The target is the sulfurtransferase TusD from Oceanospirillaceae.

Target sequence: MSDQSKTFSLFITSSPWSSQAHITALNFAKSIIKQNHKLYRVFFYGDATHVGTGAGVAPQDELDLPKEWQVLAEQNAVDLVICISAGIKRGILDSTEQTRYSAIASTINPGFELSGLGQMVDAIIQSDRVISF

Starting binder sequence: NMTPEQQKEYLDFAKQVPRTIPILTEIAKEEIELVKDYAELDPSITDKEVEAEVEYIKKLLPIAVKVLLEKLANQ

All structures and effects on binding here are computed rather than measured, and reflect how a structure prediction model judges the interface.

## Step 1: E30D

Binder Glu30, in helix 1, hydrogen-bonds to target Tyr45 and Ser85 and forms a salt bridge with Lys89. What does shortening it with E30D do?

Predicted binding is essentially unchanged, so the starting design remains the parent sequence, on which the next mutation is made. Asp30 keeps only the hydrogen bond to Tyr45, which suggests that the other links are dispensable while an acid sits here.

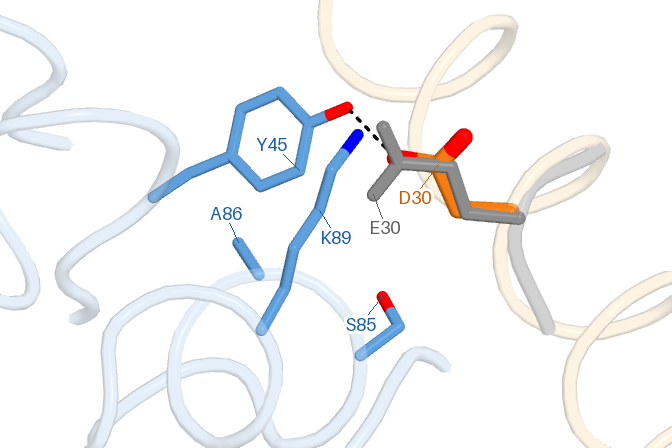
E30D, with the old side chain in gray, the new one in orange, and target Tyr45, Ser85, Ala86 and Lys89 in blue. The close-ups each come from a single predicted structure, whose polar contacts are dashed; the discussion ignores those that don't recur across predictions.

## Step 2: L41W

Binder Leu41, late in helix 1, rests against target Arg100 and Tyr101. How does the larger side chain of L41W fare?

The predicted effect is negative. Trp41 keeps both neighbors and adds a hydrogen bond to the Arg100 backbone, so its own contacts do not explain the decline.

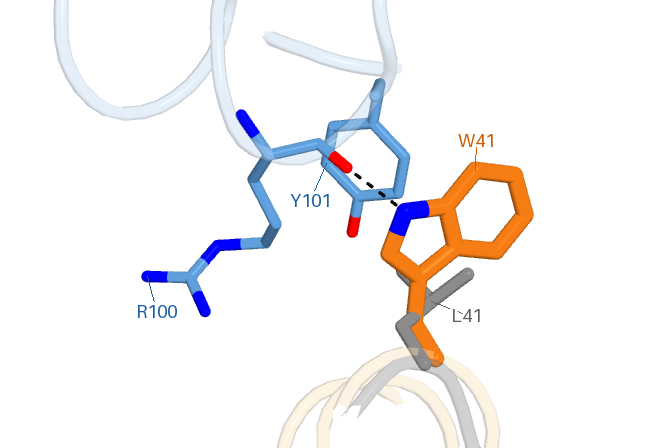
L41W beside target Arg100 and Tyr101.

## Step 3: E26Y, D37W, L41W

Along binder helix 1, Glu26 lies against target Tyr45, Asp37 hydrogen-bonds to target Tyr101, and Leu41 meets target Arg100 and Tyr101. What if E26Y, D37W and L41W make them all aromatic?

The set is predicted to destabilize the complex severely. Tyr26 finds no lasting partner, while both tryptophans lean on Tyr101, with Trp37 keeping the hydrogen bond. Binder Tyr38 loses its own contact with Tyr101, so crowding is a plausible cause.

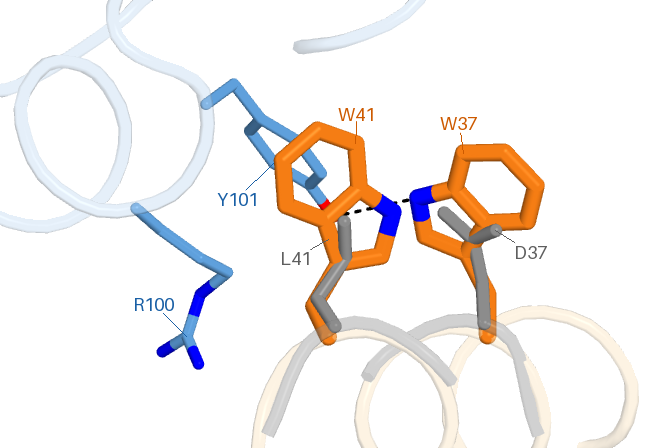
L41W and D37W around target Arg100 and Tyr101.

## Step 4: Y10F, I23F, L60Y

Binder Tyr10 touches target Thr24, Phe28, Ile131 and Phe133, and binder Ile23 touches target Thr13, Tyr45 and Met120. From helix 2, binder Leu60 covers target Leu117 and Val121. What follows from Y10F, I23F and L60Y?

The predicted effect is strongly negative. Phe10 retains only Phe28, Phe23 trades Met120 for target Phe11, and Tyr60 merely grazes Val121. Poorer hydrophobic packing probably contributes, though no single mutation can be blamed.

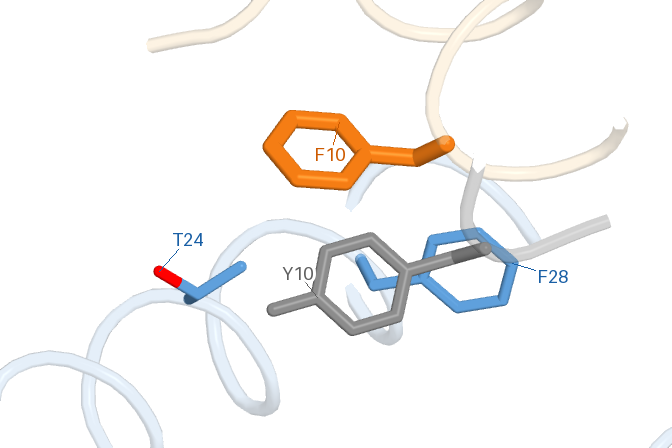
Y10F near target Thr24 and Phe28, with the old binder laid onto the new pose.

## Step 5: I23W

Binder Ile23 sits midway along helix 1, against target Thr13, Tyr45 and Met120. What does I23W do alone?

It is predicted to destabilize the complex. Trp23 keeps Thr13 and reaches target Phe11 and Ser132, but leaves Tyr45 and Met120. A broad, rigid ring may fit this space less well than a branched aliphatic chain.

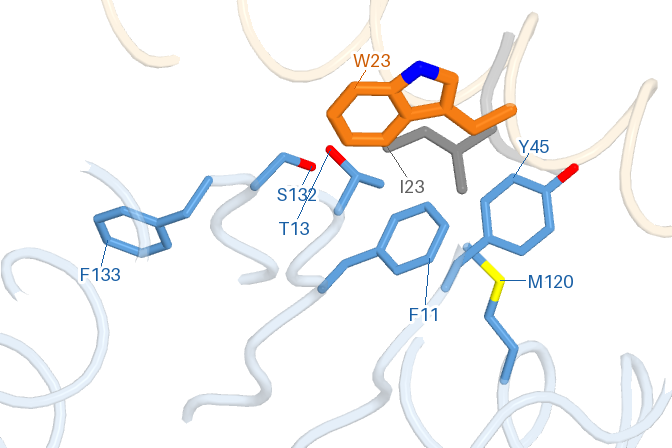
I23W among target Phe11, Thr13, Tyr45, Met120, Ser132 and Phe133.

## Step 6: R19E, E26Q, E30K

Binder Arg19 brushes target Ser132, while binder Glu26 and Glu30 share target Tyr45, the latter also engaging Ser85 and Lys89. How do the charge changes R19E, E26Q and E30K play out?

Together they have a negative predicted effect. Glu19 has no stable contact, Gln26 only skims Tyr45, and Lys30 makes neither the hydrogen bonds nor the salt bridge. A positive charge near target Lys89 may be part of the cost.

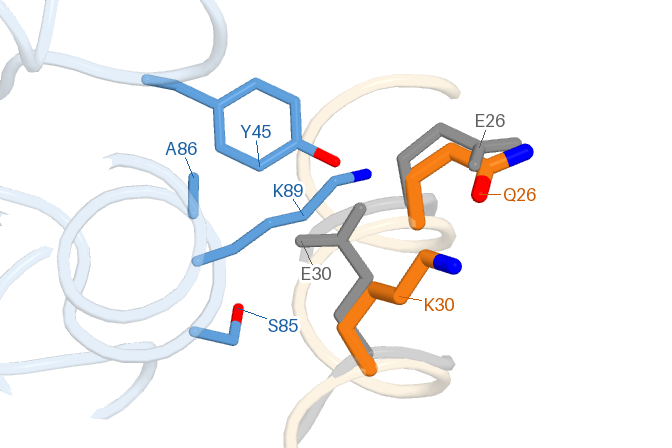
E30K and E26Q facing target Tyr45, Ser85, Ala86 and Lys89.

## Step 7: R19F, I23Y, E30Q

Binder Arg19 lies at the edge of target Ser132, Ile23 meets target Thr13, Tyr45 and Met120, and Glu30 bonds to target Tyr45, Ser85 and Lys89. What comes of R19F, I23Y and E30Q?

The combination is predicted to destabilize the complex. Phe19 settles on nothing, Tyr23 exchanges Met120 for target Phe11, and Gln30 stays only faintly in touch with the glutamate's partners. Either the ring at 23 or the missing acid could be responsible.

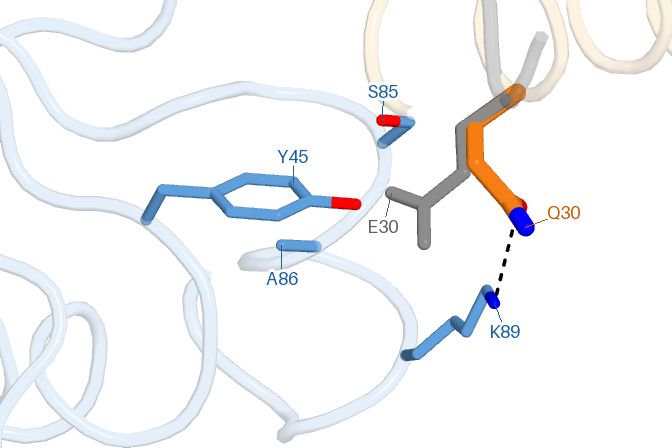
E30Q near target Tyr45, Ser85, Ala86 and Lys89.

## Step 8: L24M, E31S, L41R

Binder Leu24 contacts target Met120 and Ile124, and binder Leu41 contacts target Arg100 and Tyr101. Between them, Glu31 lies over target Gly116 and Leu117 and hydrogen-bonds to the Leu117 backbone. Where do L24M, E31S and L41R lead?

The predicted effect is negative. Met24 preserves the leucine's contacts, but Ser31 scarcely reaches Leu117 and Arg41 keeps only Tyr101. Serine is probably too short for the backbone bond, and Arg41 may be repelled by Arg100.

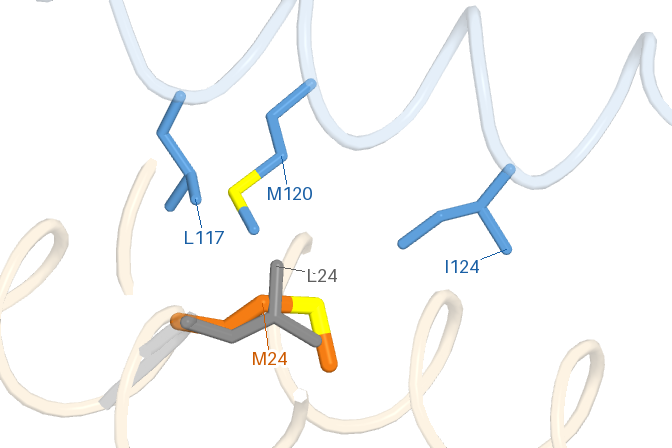
L24M beside target Leu117, Met120 and Ile124.

## Step 9: L68F

Binder Leu68, in helix 2, leans on target Ile124. Does L68F make a difference?

The predicted effect is about neutral, and the parent sequence stays. Phe68 rests on target Val130 instead, apparently exchanging one hydrophobic contact for a comparable one.

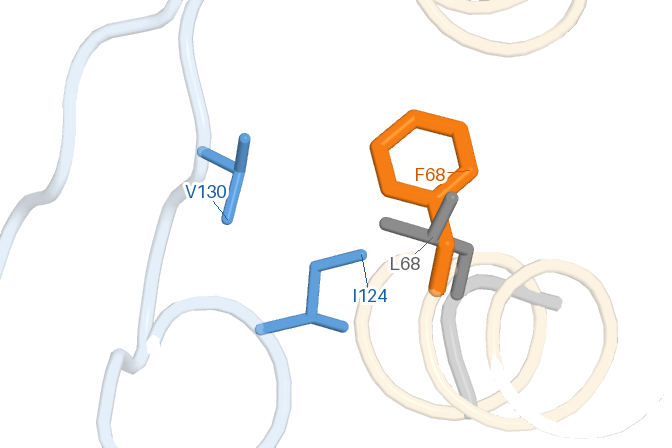
L68F with target Ile124 and Val130.

## Step 10: L24A

Binder Leu24 faces Met120 and Ile124 on a target helix. What happens when L24A trims it to a methyl group?

The mutation is predicted to stabilize the complex, and this variant becomes the parent sequence. Ala24 touches only Met120, binder Ile27 loses that same partner, and binder Phe13 picks up target Val130. The contacts offer no clear explanation, though a smaller residue may let the helices settle with less strain.

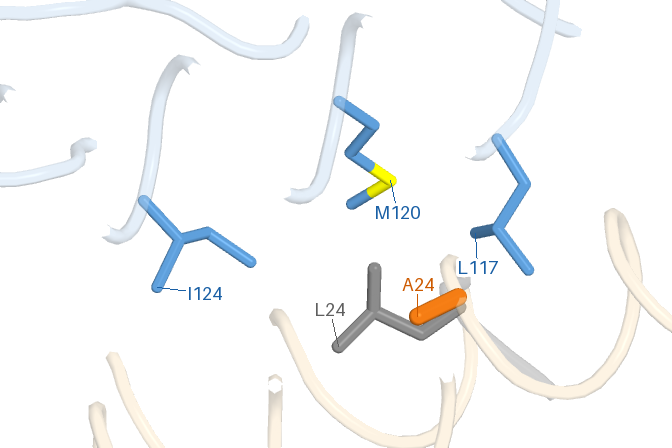
L24A beside target Leu117, Met120 and Ile124.

## Step 11: Q7K, E31T, Y38H

Binder Gln7 touches target Phe28 and hydrogen-bonds to target Ser31, while binder Glu31 bonds to the backbone of target Leu117. Binder Tyr38 nestles against target Glu97, Arg100 and Tyr101, hydrogen-bonding to Glu97. What do Q7K, E31T and Y38H do?

They are predicted to destabilize the complex greatly. The binder can no longer be placed reliably, so new contacts cannot be read. The shorter residues at 31 and 38 might fail to reach their partners, but neither is tested alone.

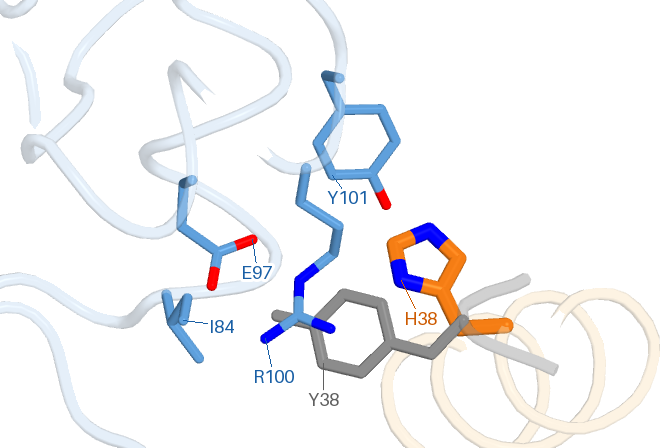
Y38H near target Ile84, Glu97, Arg100 and Tyr101, with the variant laid onto the earlier design's pose.

## Step 12: A24W

Binder Ala24 contacts just target Met120. How does the interface respond to A24W?

The predicted effect is negative. Trp24 spreads over target Phe11, Met120 and Ile124, yet binder Thr20 loses its hydrogen bond to target Ser132 and binder Ile23 parts from Met120. The ring seems to gain contacts at its neighbors' expense, consistent with a preference for a small residue here.

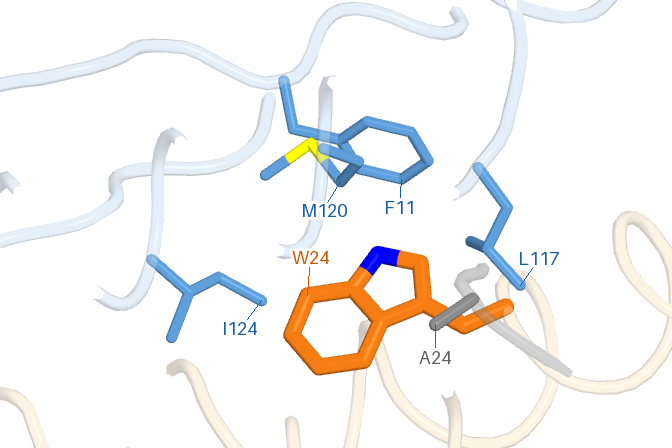
A24W among target Phe11, Leu117, Met120 and Ile124.

## Step 13: E26D, D37I, I57M

Binder Glu26 rests on target Tyr45, Asp37 hydrogen-bonds to target Tyr101, and Ile57, in binder helix 2, grazes target Leu117. What is the result of E26D, D37I and I57M?

A large negative effect is predicted. Met57 sits more firmly on Leu117, but Asp26 and Ile37 hardly reach their tyrosines. Isoleucine's side chain cannot hydrogen-bond, and the looser hold on both tyrosines may outweigh the added packing.

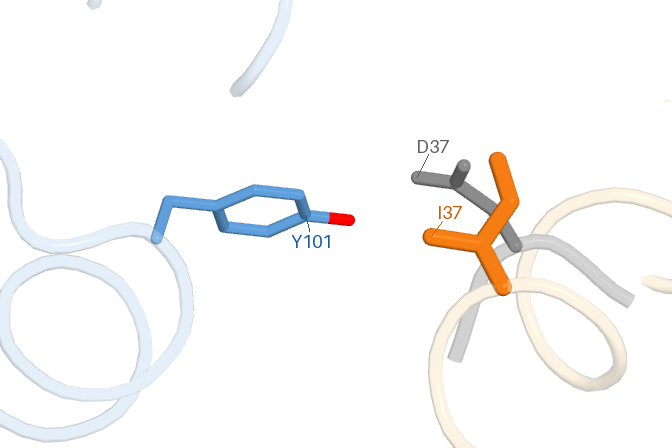
D37I next to target Tyr101.

## Step 14: Q16R, D37E, A64G

Binder Gln16 lies on target Ile131 and hydrogen-bonds to the Ser132 backbone. Binder Asp37 bonds to target Tyr101, and binder Ala64 lightly touches target Val121 and Ile124. How do Q16R, D37E and A64G fare?

This set is predicted to destabilize the complex. Arg16 loses the backbone bond and only brushes target Ser132 and Phe133, whereas Glu37 still bonds to Tyr101 and Gly64 keeps its faint contacts. The lost bond is a likely cost, and glycine may also loosen helix 2.

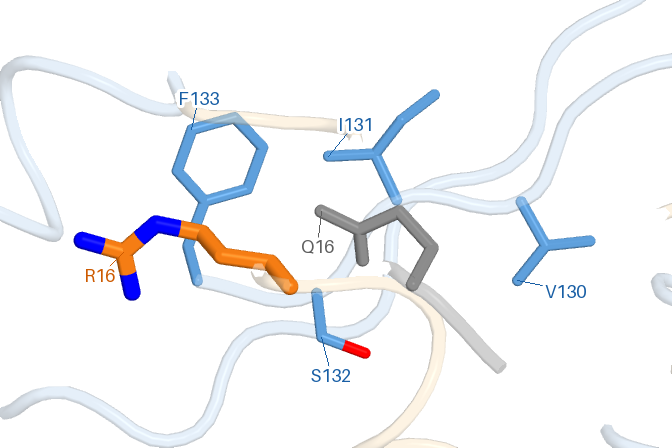
Q16R along target Val130, Ile131, Ser132 and Phe133.

## Step 15: D37E

Binder Asp37 hydrogen-bonds to target Tyr101. What does D37E do by itself?

Predicted binding holds about level, and the parent sequence is retained. Glu37 keeps the bond and also lies against the tyrosine. Either acid appears to serve, which points to Q16R, A64G or both as the trouble in the previous step.

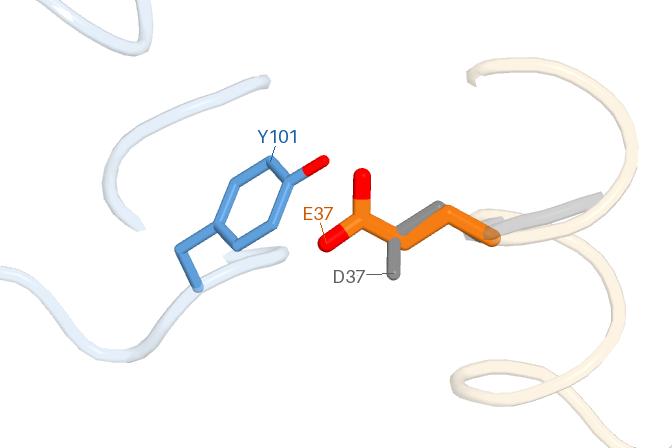
D37E next to target Tyr101.

## Step 16: T20Y, L34H, K71F

Binder Thr20 touches target Phe11 and hydrogen-bonds to Ser132, and binder Leu34 covers target Ile84, Ser85 and Ile88. Binder Lys71 bonds to the backbone of target Ile124, Ile125 and Ser127. What follows from T20Y, L34H and K71F?

The predicted effect is strongly negative, and no trustworthy arrangement of the complex emerges. Each mutation is suspect: tyrosine may be too bulky, histidine is polar for a largely hydrophobic patch, and a phenyl ring cannot donate hydrogen bonds to backbone carbonyls.

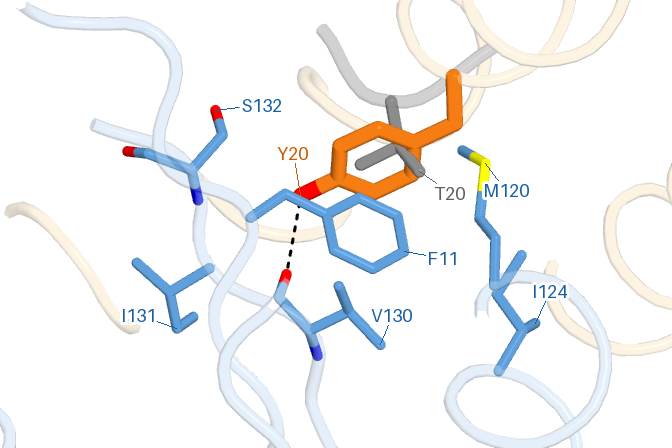
T20Y with target Phe11, Met120, Ile124, Val130, Ile131 and Ser132.

## Step 17: L60Y

Binder Leu60 sits against target Leu117 and Val121. What does L60Y do without accompanying mutations?

It is predicted to destabilize the complex. Tyr60 keeps both partners and adds target Gly118, so lost local packing is not the explanation. This nonpolar surface may simply suit leucine better than a larger ring bearing a hydroxyl.

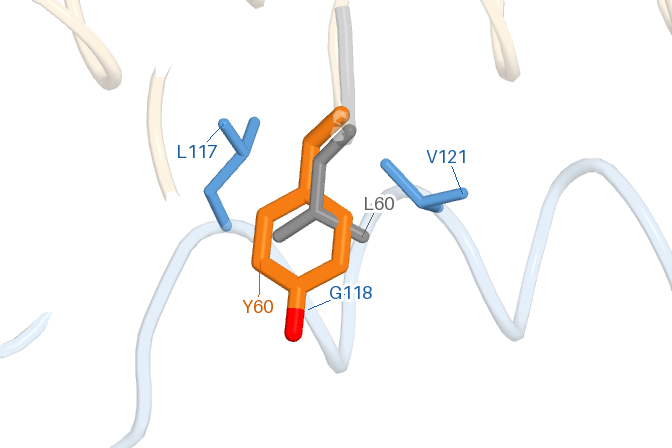
L60Y over target Leu117, Gly118 and Val121.

## Step 18: P18A, I23L, A52K

Binder Pro18, in helix 1, and Ala52, in helix 2, have no persistent target contacts, while Ile23 touches target Thr13 and Met120 in the parent sequence. What do P18A, I23L and A52K bring?

The predicted effect is positive, and all three join the parent sequence. Leu23 keeps Thr13 and Met120 and adds target Phe11 and Tyr45, and binder Glu26 gains a hydrogen bond to Tyr45. Leucine may suit the site because, unlike the aromatic replacements, it reaches Phe11 without leaving Met120. Ala18 and Lys52 still have no regular partners, but removing a proline could steady the helix, so the credit cannot be assigned.

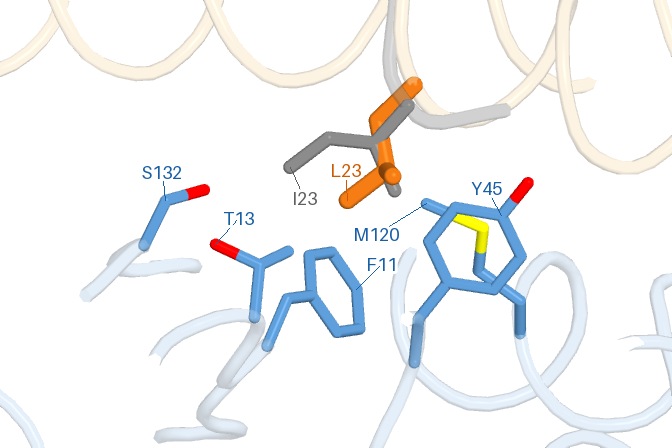
I23L among target Phe11, Thr13, Tyr45, Met120 and Ser132.

## What TusD wants from a binder

The best design carries P18A, I23L, L24A and A52K, and its predicted binding is far better than that of the start.

Final binder sequence: NMTPEQQKEYLDFAKQVARTIPLATEIAKEEIELVKDYAELDPSITDKEVEKEVEYIKKLLPIAVKVLLEKLANQ

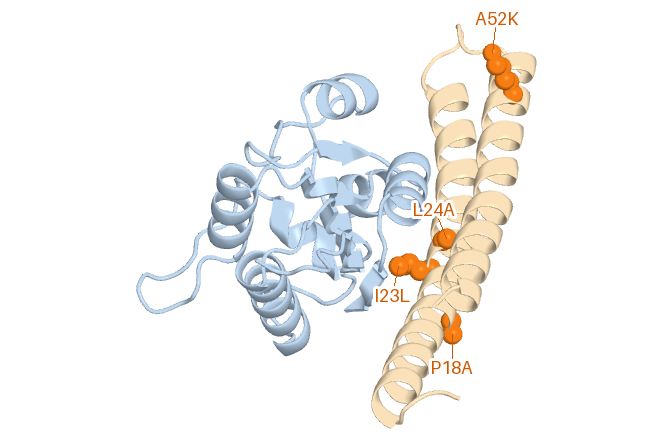
The final complex, with the target in pale blue, the binder in pale orange, and side chains that differ from the start as orange spheres.

The predictions favor an aliphatic center on binder helix 1. Leu23 and Ile27 share target Tyr45 and Met120, a small Ala24 sits beside them, and Leu34 covers target Ile84 and Ile88. From binder helix 2, Leu60, Ala64, Val67 and Leu68 line the target helix running from Leu117 to Ile125, with phenylalanine tolerated at 68.

Around this center, the favored designs keep polar side chains that reach their partners. Binder Gln16, Glu31 and Lys71 bond to the target backbone, the acids at 26 and 30 engage target Tyr45, and either acid at 37 engages target Tyr101. Binder Tyr38 and Leu41 cover target Arg100 and Tyr101. Support for most of these comes from combined mutations, so their individual weights are uncertain. Contacts near the binder's N-terminus seem less important, since the best design sheds several.

The predictions disfavor large aromatic residues at binder positions 23, 24, 41 and 60, along with combinations that remove the acid at 30 or the hydrogen bonds to the target backbone. Added bulk often makes new contacts on this surface without improving predicted binding.